The target is a DUF4446 domain-containing protein from Caldisalinibacter kiritimatiensis, possibly a single domain of it. The site is a largely hydrophobic face of strands, bordered by loops, and our 65-residue minibinder lays two helices across it.

Target: MKNVKNELVNIKEYCKDIDSRLKLSVQKVGIIRYNAFDDMGSDLSFSIALLDENLNGVVISTIFGRNESNTYAKPIIEGKSKYNLSVEELQAIDKAKENGMSSRIATRVS

Starting binder: SKEYKKALKKLAKKAARQLIEEMKDDFSPEEIKKGLKHFRKAIESLTGEDLEEEFEEIYQEYLNQ

Predicted starting complex, target first:
């Protein structure tokens, strides 16, 4: 009987953990700063990845040029996009993964 | 989708504070405000919500440091 009770408690704790992770689902942030042009303003351009645990979300890039600034948003589904991703956008996604992975307890590389 | 937009808005505010931390040692308050404005507009486009007040609060927190 104790084994069944312990299993039910563990299952409830597991479901509570899943609910908590869903409520925190868009929690991974990766930011990359860069200079988009040789003679333009400093590293004011940026790409920001906002992703959930399944790597779904968005990458937002703002490109600052001499006479204009442009902002792009590209949807990310399971870490990929149907749009071409720049090197900096890919780096932002990777950085968001690292932040999410490092926020989990005892993630082992192997 | 409504829950996704709510979560995205919450995370966008966290990301705005993080962007300020990335920029504050290298850029003027005016440059930071410009970057925040672009980021805010992108989030507003995705969520359909006006976030000017929330982002202004975050910017003022930065200025009062």
């Amino acid at each position: 009987m104790k084994n069944v009770k312990n299993e039910l408690v563990n299952i409830k704790e597991y479901c509570k953990d899943i609910d908590s992770r869903l409520k925190l689902s868009v929690q991974k942030v990766g930011i990359i700063r860069y200079n988009a042009f040789d003679d333009m303003g400093s590293d004011l351009s940026f790409s920001i990845a906002l992703l959930d645990e399944n790597l779904n979300g968005v990458v937002i890039s703002t490109i600052f040029g001499r006479n204009e600034s442009n902002t792009y948003a590209k949807p990310i589904i399971e870490g990929k996009s149907k749009y071409n991703l720049s090197v900096e956008e890919l780096q932002a996604i990777d950085k968001a993964k690292e932040n999410g992975m490092s926020s989990r307890i005892a993630t082992r590389v192997s | 989708s409504k829950e996704y937009k709510k979560a995205l808005k919450k995370l966008a505010k966290k990301a705005a504070r993080q962007l300020i931390e990335e920029m504050k040692d290298d850029f003027s308050p005016e440059e930071i405000k410009k970057g925040l404005k672009h980021f805010r507009k992108a989030i507003e486009s995705l969520t359909g919500e006006d976030l000017e007040e929330e982002f202004e609060e975050i910017y003022q927190e930065y200025l009062n440091q």

All structures and binding outcomes here come from computational prediction, and none has been measured.

## Trial 1: K34R and G35I

With K34R and G35I, predicted binding goes down from the starting design. In the binder's second helix, I35 packs against target F46 and F64, which glycine only grazed. But R34 gives up lysine's contact with F64, and binder H38 loses its hydrogen bond to target T71. Either change could be responsible, and neither is kept.

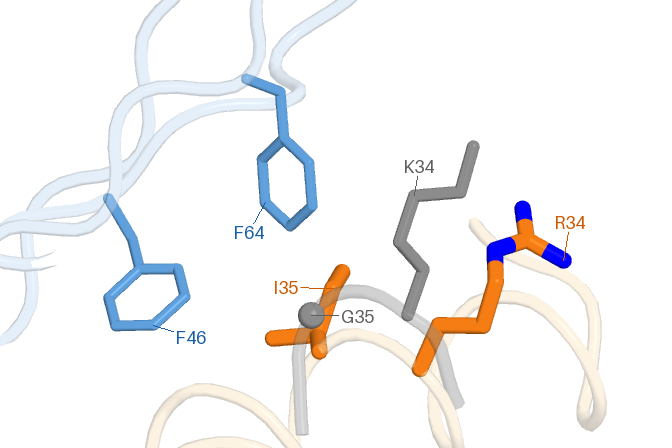
K34R and G35I beside target F46 and F64, with old side chains gray, new ones orange and target residues blue. Dashes in these pictures mark polar contacts in a single prediction; the text counts only contacts that most of the models share.

## Trial 2: F39Y

F39Y leaves predicted binding about level. The second-helix ring still rests on target F46, I48 and I60, although its contact with L50 and the H38 bond to target T71 disappear. The hydroxyl seems tolerated but unrewarded on this oily surface, so F39 stays.

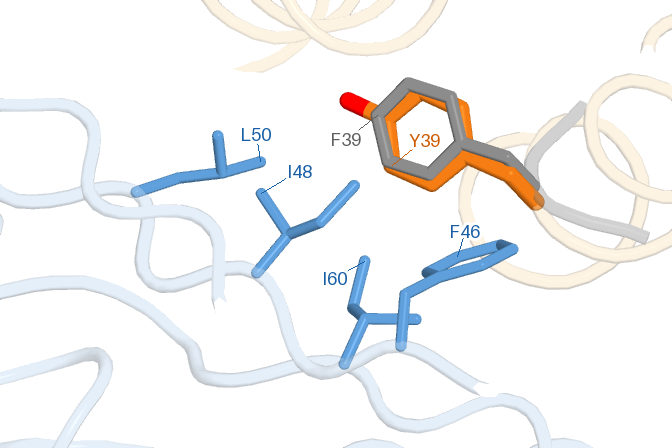
F39Y with target F46, I48, L50 and I60.

## Trial 3: A15G

For A15G, predicted affinity barely moves. Alanine in the first helix packs on target V29, whereas glycine just brushes V29, I31 and L50. That methyl group apparently contributes little, and the change is dropped.

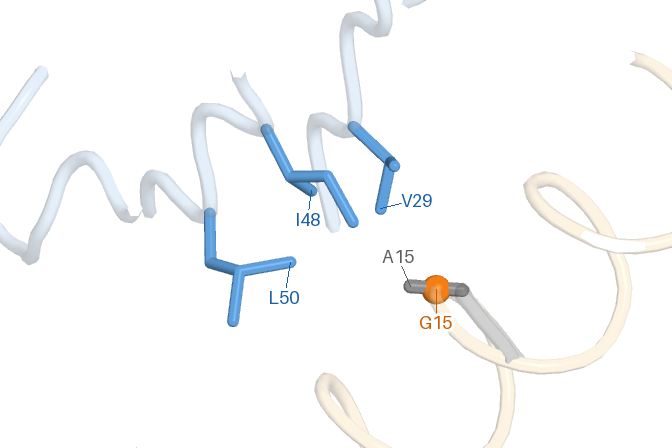
A15G with target V29, I48 and L50.

## Trial 4: F27Q

With F27Q, the complex is predicted to form more readily. The binder's loop phenylalanine lay against target R33, S42, D43 and L44; glutamine hardly reaches them, and binder M23 now packs on R33. A polar side chain plausibly suits this mostly polar rim better than an aromatic ring. This becomes the working design.

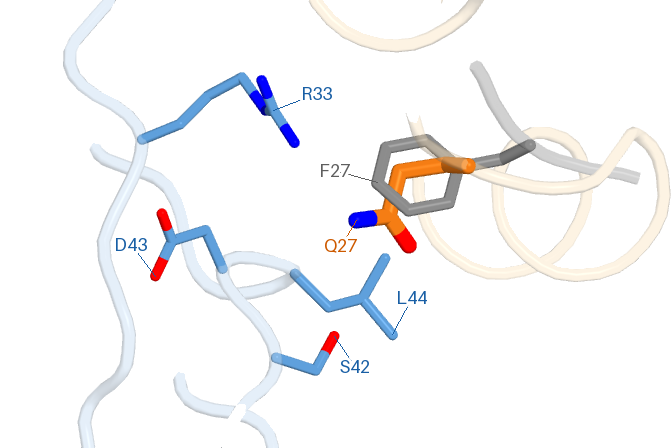
F27Q with target R33, S42, D43 and L44.

## Trial 5: L11A and K34L

Carrying L11A and K34L, the binder is predicted to bind more strongly. Position 11, in the first helix, withdraws from target Q27, V29 and L50, keeping only V26. L34 meets target F64 as lysine did, but without a charge, which may suit the ring better. I cannot divide the credit, and both changes carry forward.

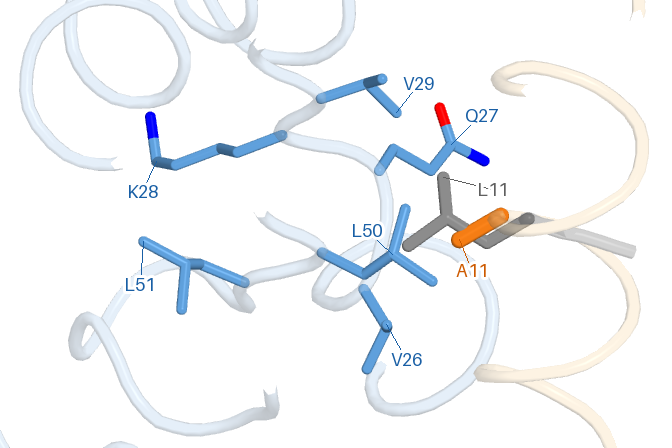
L11A with target V26, Q27, V29 and L50.

## Trial 6: Q27G, H38N and A42V

Predicted binding drops sharply with Q27G, H38N and A42V. Binder G27 makes no stable contact, while V42 adds target T71 to its contact with I60. N38 keeps target T62 and a hydrogen bond to S69 but loses F64 and the bond to T71. I suspect the missing histidine ring, which offered both packing and hydrogen bonding, though it is not tested alone. All three are discarded.

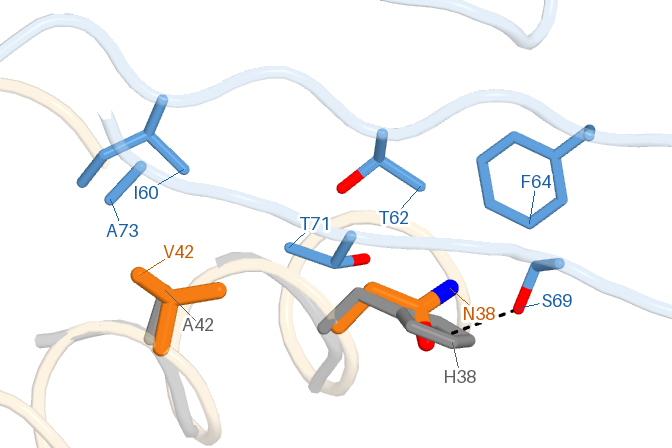
H38N and A42V with target I60, T62, F64, S69 and T71.

## Trial 7: K14M and F39Y

K14M with F39Y is a predicted step back from the working design. Y39 keeps phenylalanine's partners, while position 14 in the first helix trades target V29 for target Q27. Since F39Y was neutral earlier, K14M is the likelier cause, perhaps because lysine's long stem usefully covers V29. Neither is retained.

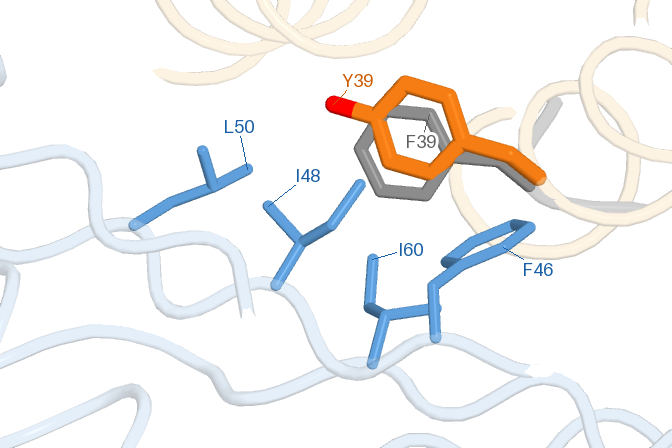
F39Y with target F46, I48, L50 and I60.

## Trial 8: A11E

For A11E, predicted affinity falls. Glutamate keeps target V26 and reaches target Q27, and binder L19 picks up I48, so added contact is not enough. A charge beside V26 may pay for shedding water without finding a partner. Alanine stays.

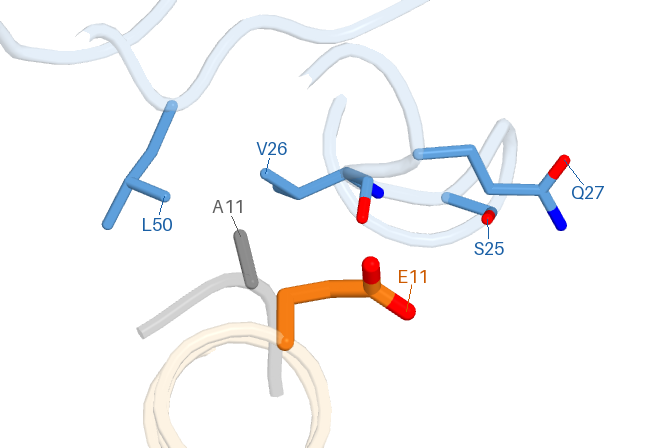
A11E with target S25, V26, Q27 and L50.

## Trial 9: E22Q and I43V

With E22Q and I43V, the complex should form about as readily. Q22 preserves the packing on target I31 and the backbone hydrogen bond with R33, so the charge looks dispensable. V43 nearly lets go of target I60, but binder L46 gains that contact, perhaps compensating. The working design stands.

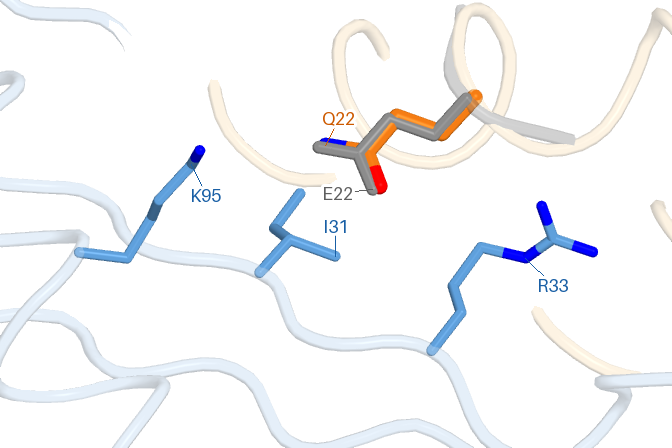
E22Q with target I31, R33 and K95.

## Trial 10: E3A, A12G and G35A

Carrying E3A, A12G and G35A, the binder is predicted to be stronger. Position 3 stays clear of the target, and position 12 only skims L50 either way. A35 now packs on target F46, while binder L19 gains R33 and A15 loses V29. A methyl that fills a small gap and favors a helix is an attractive explanation, but it is not isolated. All three enter the working design.

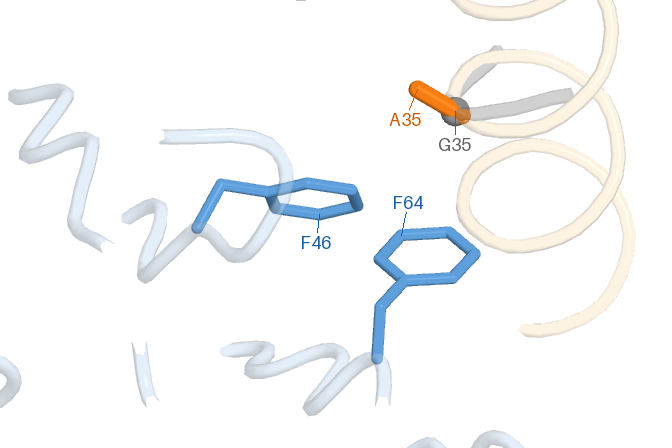
G35A with target F46 and F64.

## Trial 11: K10A

Predicted binding stays put with K10A. Neither side chain at this first-helix position holds a contact with the target, and although binder A15 regains V29, no benefit follows. K10 remains.

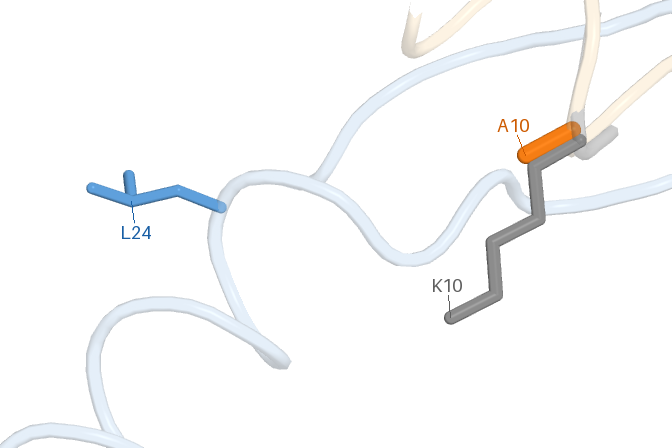
K10A with target L24.

## Trial 12: A7L and L19R

A7L with L19R is a large predicted setback, leaving no reliable pose to inspect. Binder A7 was off the interface, but L19 sat among target I31, R33, F46 and I48. Arginine would put a positive charge into that mostly hydrophobic patch, right beside R33, making it my main suspect. Both are rejected.

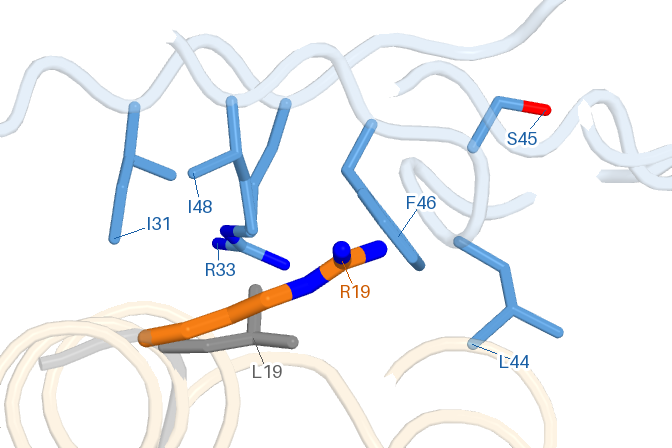
L19R laid onto the earlier design's pose, with target I31, R33, F46 and I48.

## Trial 13: L8A and I43W

For L8A with I43W, predicted affinity falls steeply. In the first helix, A8 loses leucine's hold on target L50. From the second, W43 reaches L50 as well as I60, and binder L19 loses target R33. New contacts elsewhere do not rescue it. The lost leucine, an oversized tryptophan or both could be to blame, and neither is kept.

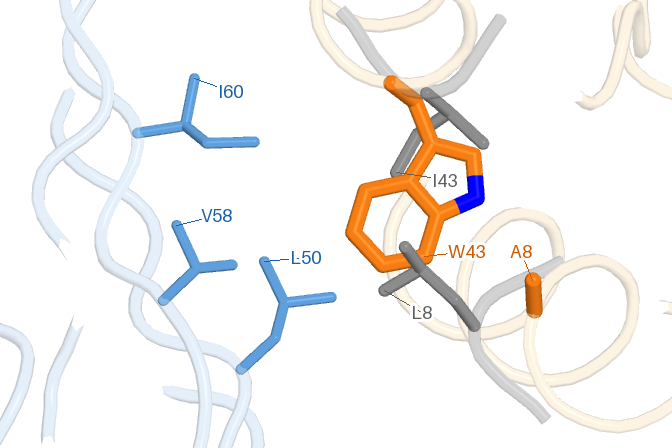
L8A and I43W with target L50, V58 and I60, the old binder laid onto the new pose.

## Trial 14: L19A and E22A

With L19A and E22A, the complex is expected to form far less readily, and no trustworthy pose emerges. Both original side chains covered target I31, and L19 also reached R33, F46 and I48. Two alanines probably leave that patch underfilled. The working design is unchanged.

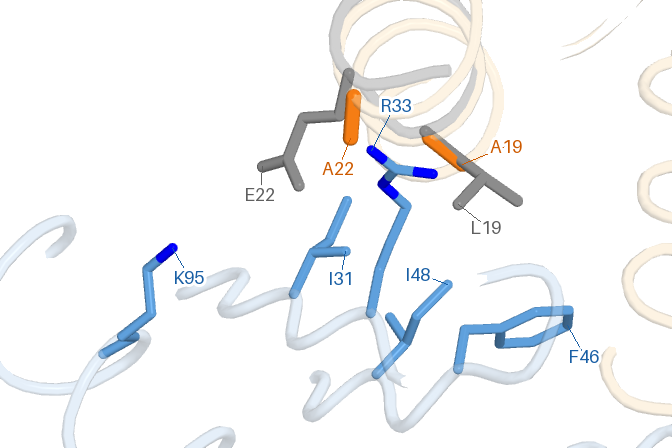
L19A and E22A laid onto the earlier design's pose, with target I31, R33, F46 and I48.

## Trial 15: G12M, L19I and A35M

Carrying G12M, L19I and A35M, the binder is predicted to be much weaker, again without a dependable placement. Methionines may crowd target L50 and F46, where glycine and alanine sat. Isoleucine keeps position 19 hydrophobic but branches nearer the backbone, which could spoil the fit. These causes cannot be separated, and all three changes are dropped.

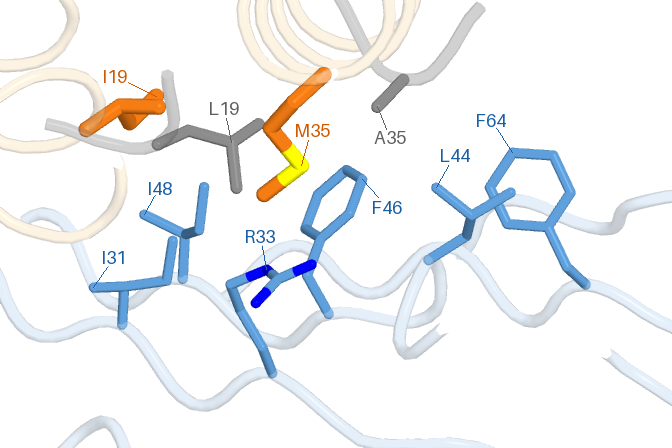
L19I and A35M with target I31, R33, F46, I48 and F64.

## Trial 16: A11N, L19F and M23F

Predicted binding goes down a long way with A11N, L19F and M23F. The pose shifts, and N11 hydrogen-bonds to the backbone of target K23. F19 keeps target I31 and F46 but loses R33 and I48, while F23 lies on R33 and F46. Two new rings may wedge the binder out of position, since its K14 also leaves V29 and its F39 leaves I60. None is adopted.

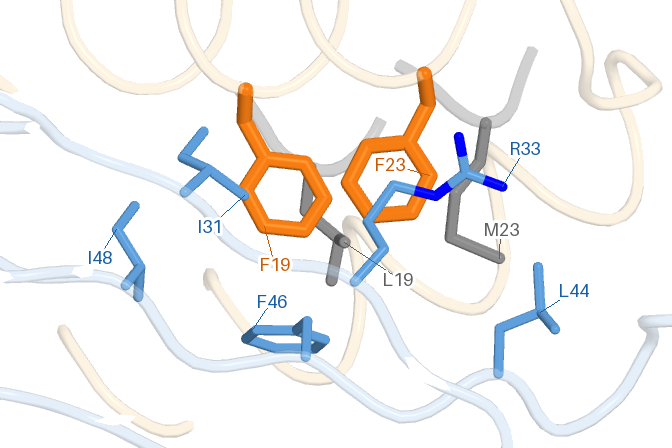
L19F and M23F with target I31, R33, F46 and I48.

## Trial 17: D26E, L34F and A42M

D26E, L34F and A42M together are predicted to trail the working design. Loop residue E26 keeps the salt bridge to target R33, F34 still meets F64, and M42 extends from I60 to T71, Y72 and A73. Binder A35 loses target F46, so extra bulk may lift the second helix, though the contacts give no clear answer. These changes are set aside.

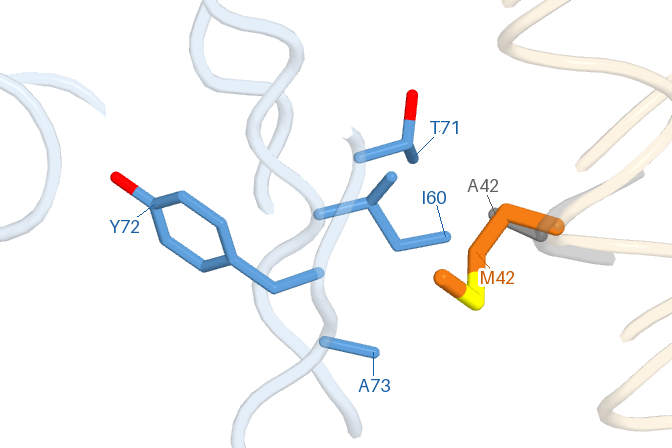
A42M with target I60, T71, Y72 and A73.

## What this target wants

The best design comes from trial 10 and carries E3A, L11A, A12G, F27Q, K34L and G35A. It is predicted to bind far better than the start, with a confidently modelled interface.

Final binder: SKAYKKALKKAGKKAARQLIEEMKDDQSPEEIKLALKHFRKAIESLTGEDLEEEFEEIYQEYLNQ

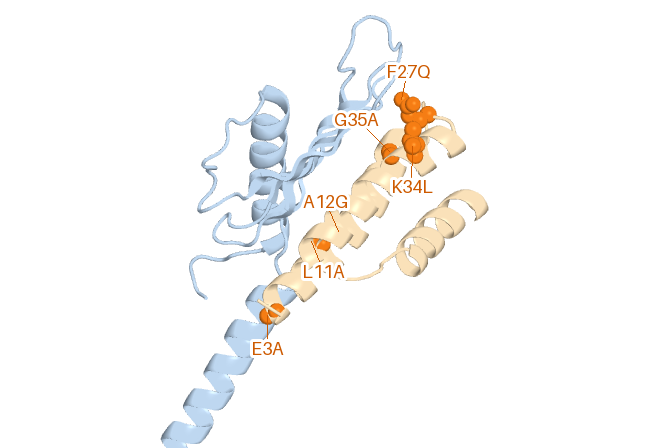
The final complex, with the target pale blue, the binder pale orange and side chains that differ from the start as orange spheres.

The predictions favor a hydrophobic center with moderate side chains around it. Binder L19 and F39 share target F46 and I48, with L8 on target L50 and binder A42, I43 and L46 around target I60. Every variant replacing L19 fares far worse, although each carries other changes. Tyrosine seems acceptable at 39, and valine at 43.

At the edges, the models favor binder H38 bonding to target S69 and T71, L34 against target F64, and K14 on target V29. Around target R33, the binder keeps M23 for packing, D26 for a salt bridge and E22, where glutamine also appears to serve. Glutamine is preferred to phenylalanine at binder position 27, the only gain traced to a single change.

Alanine is the best-supported choice at binder positions 11, 35 and 42. The predictions argue against glutamate at 11 and, less directly, against charge at 19 or added bulk at 19, 35, 42 and 43. On this surface, touching more of the target often comes with weaker predicted binding.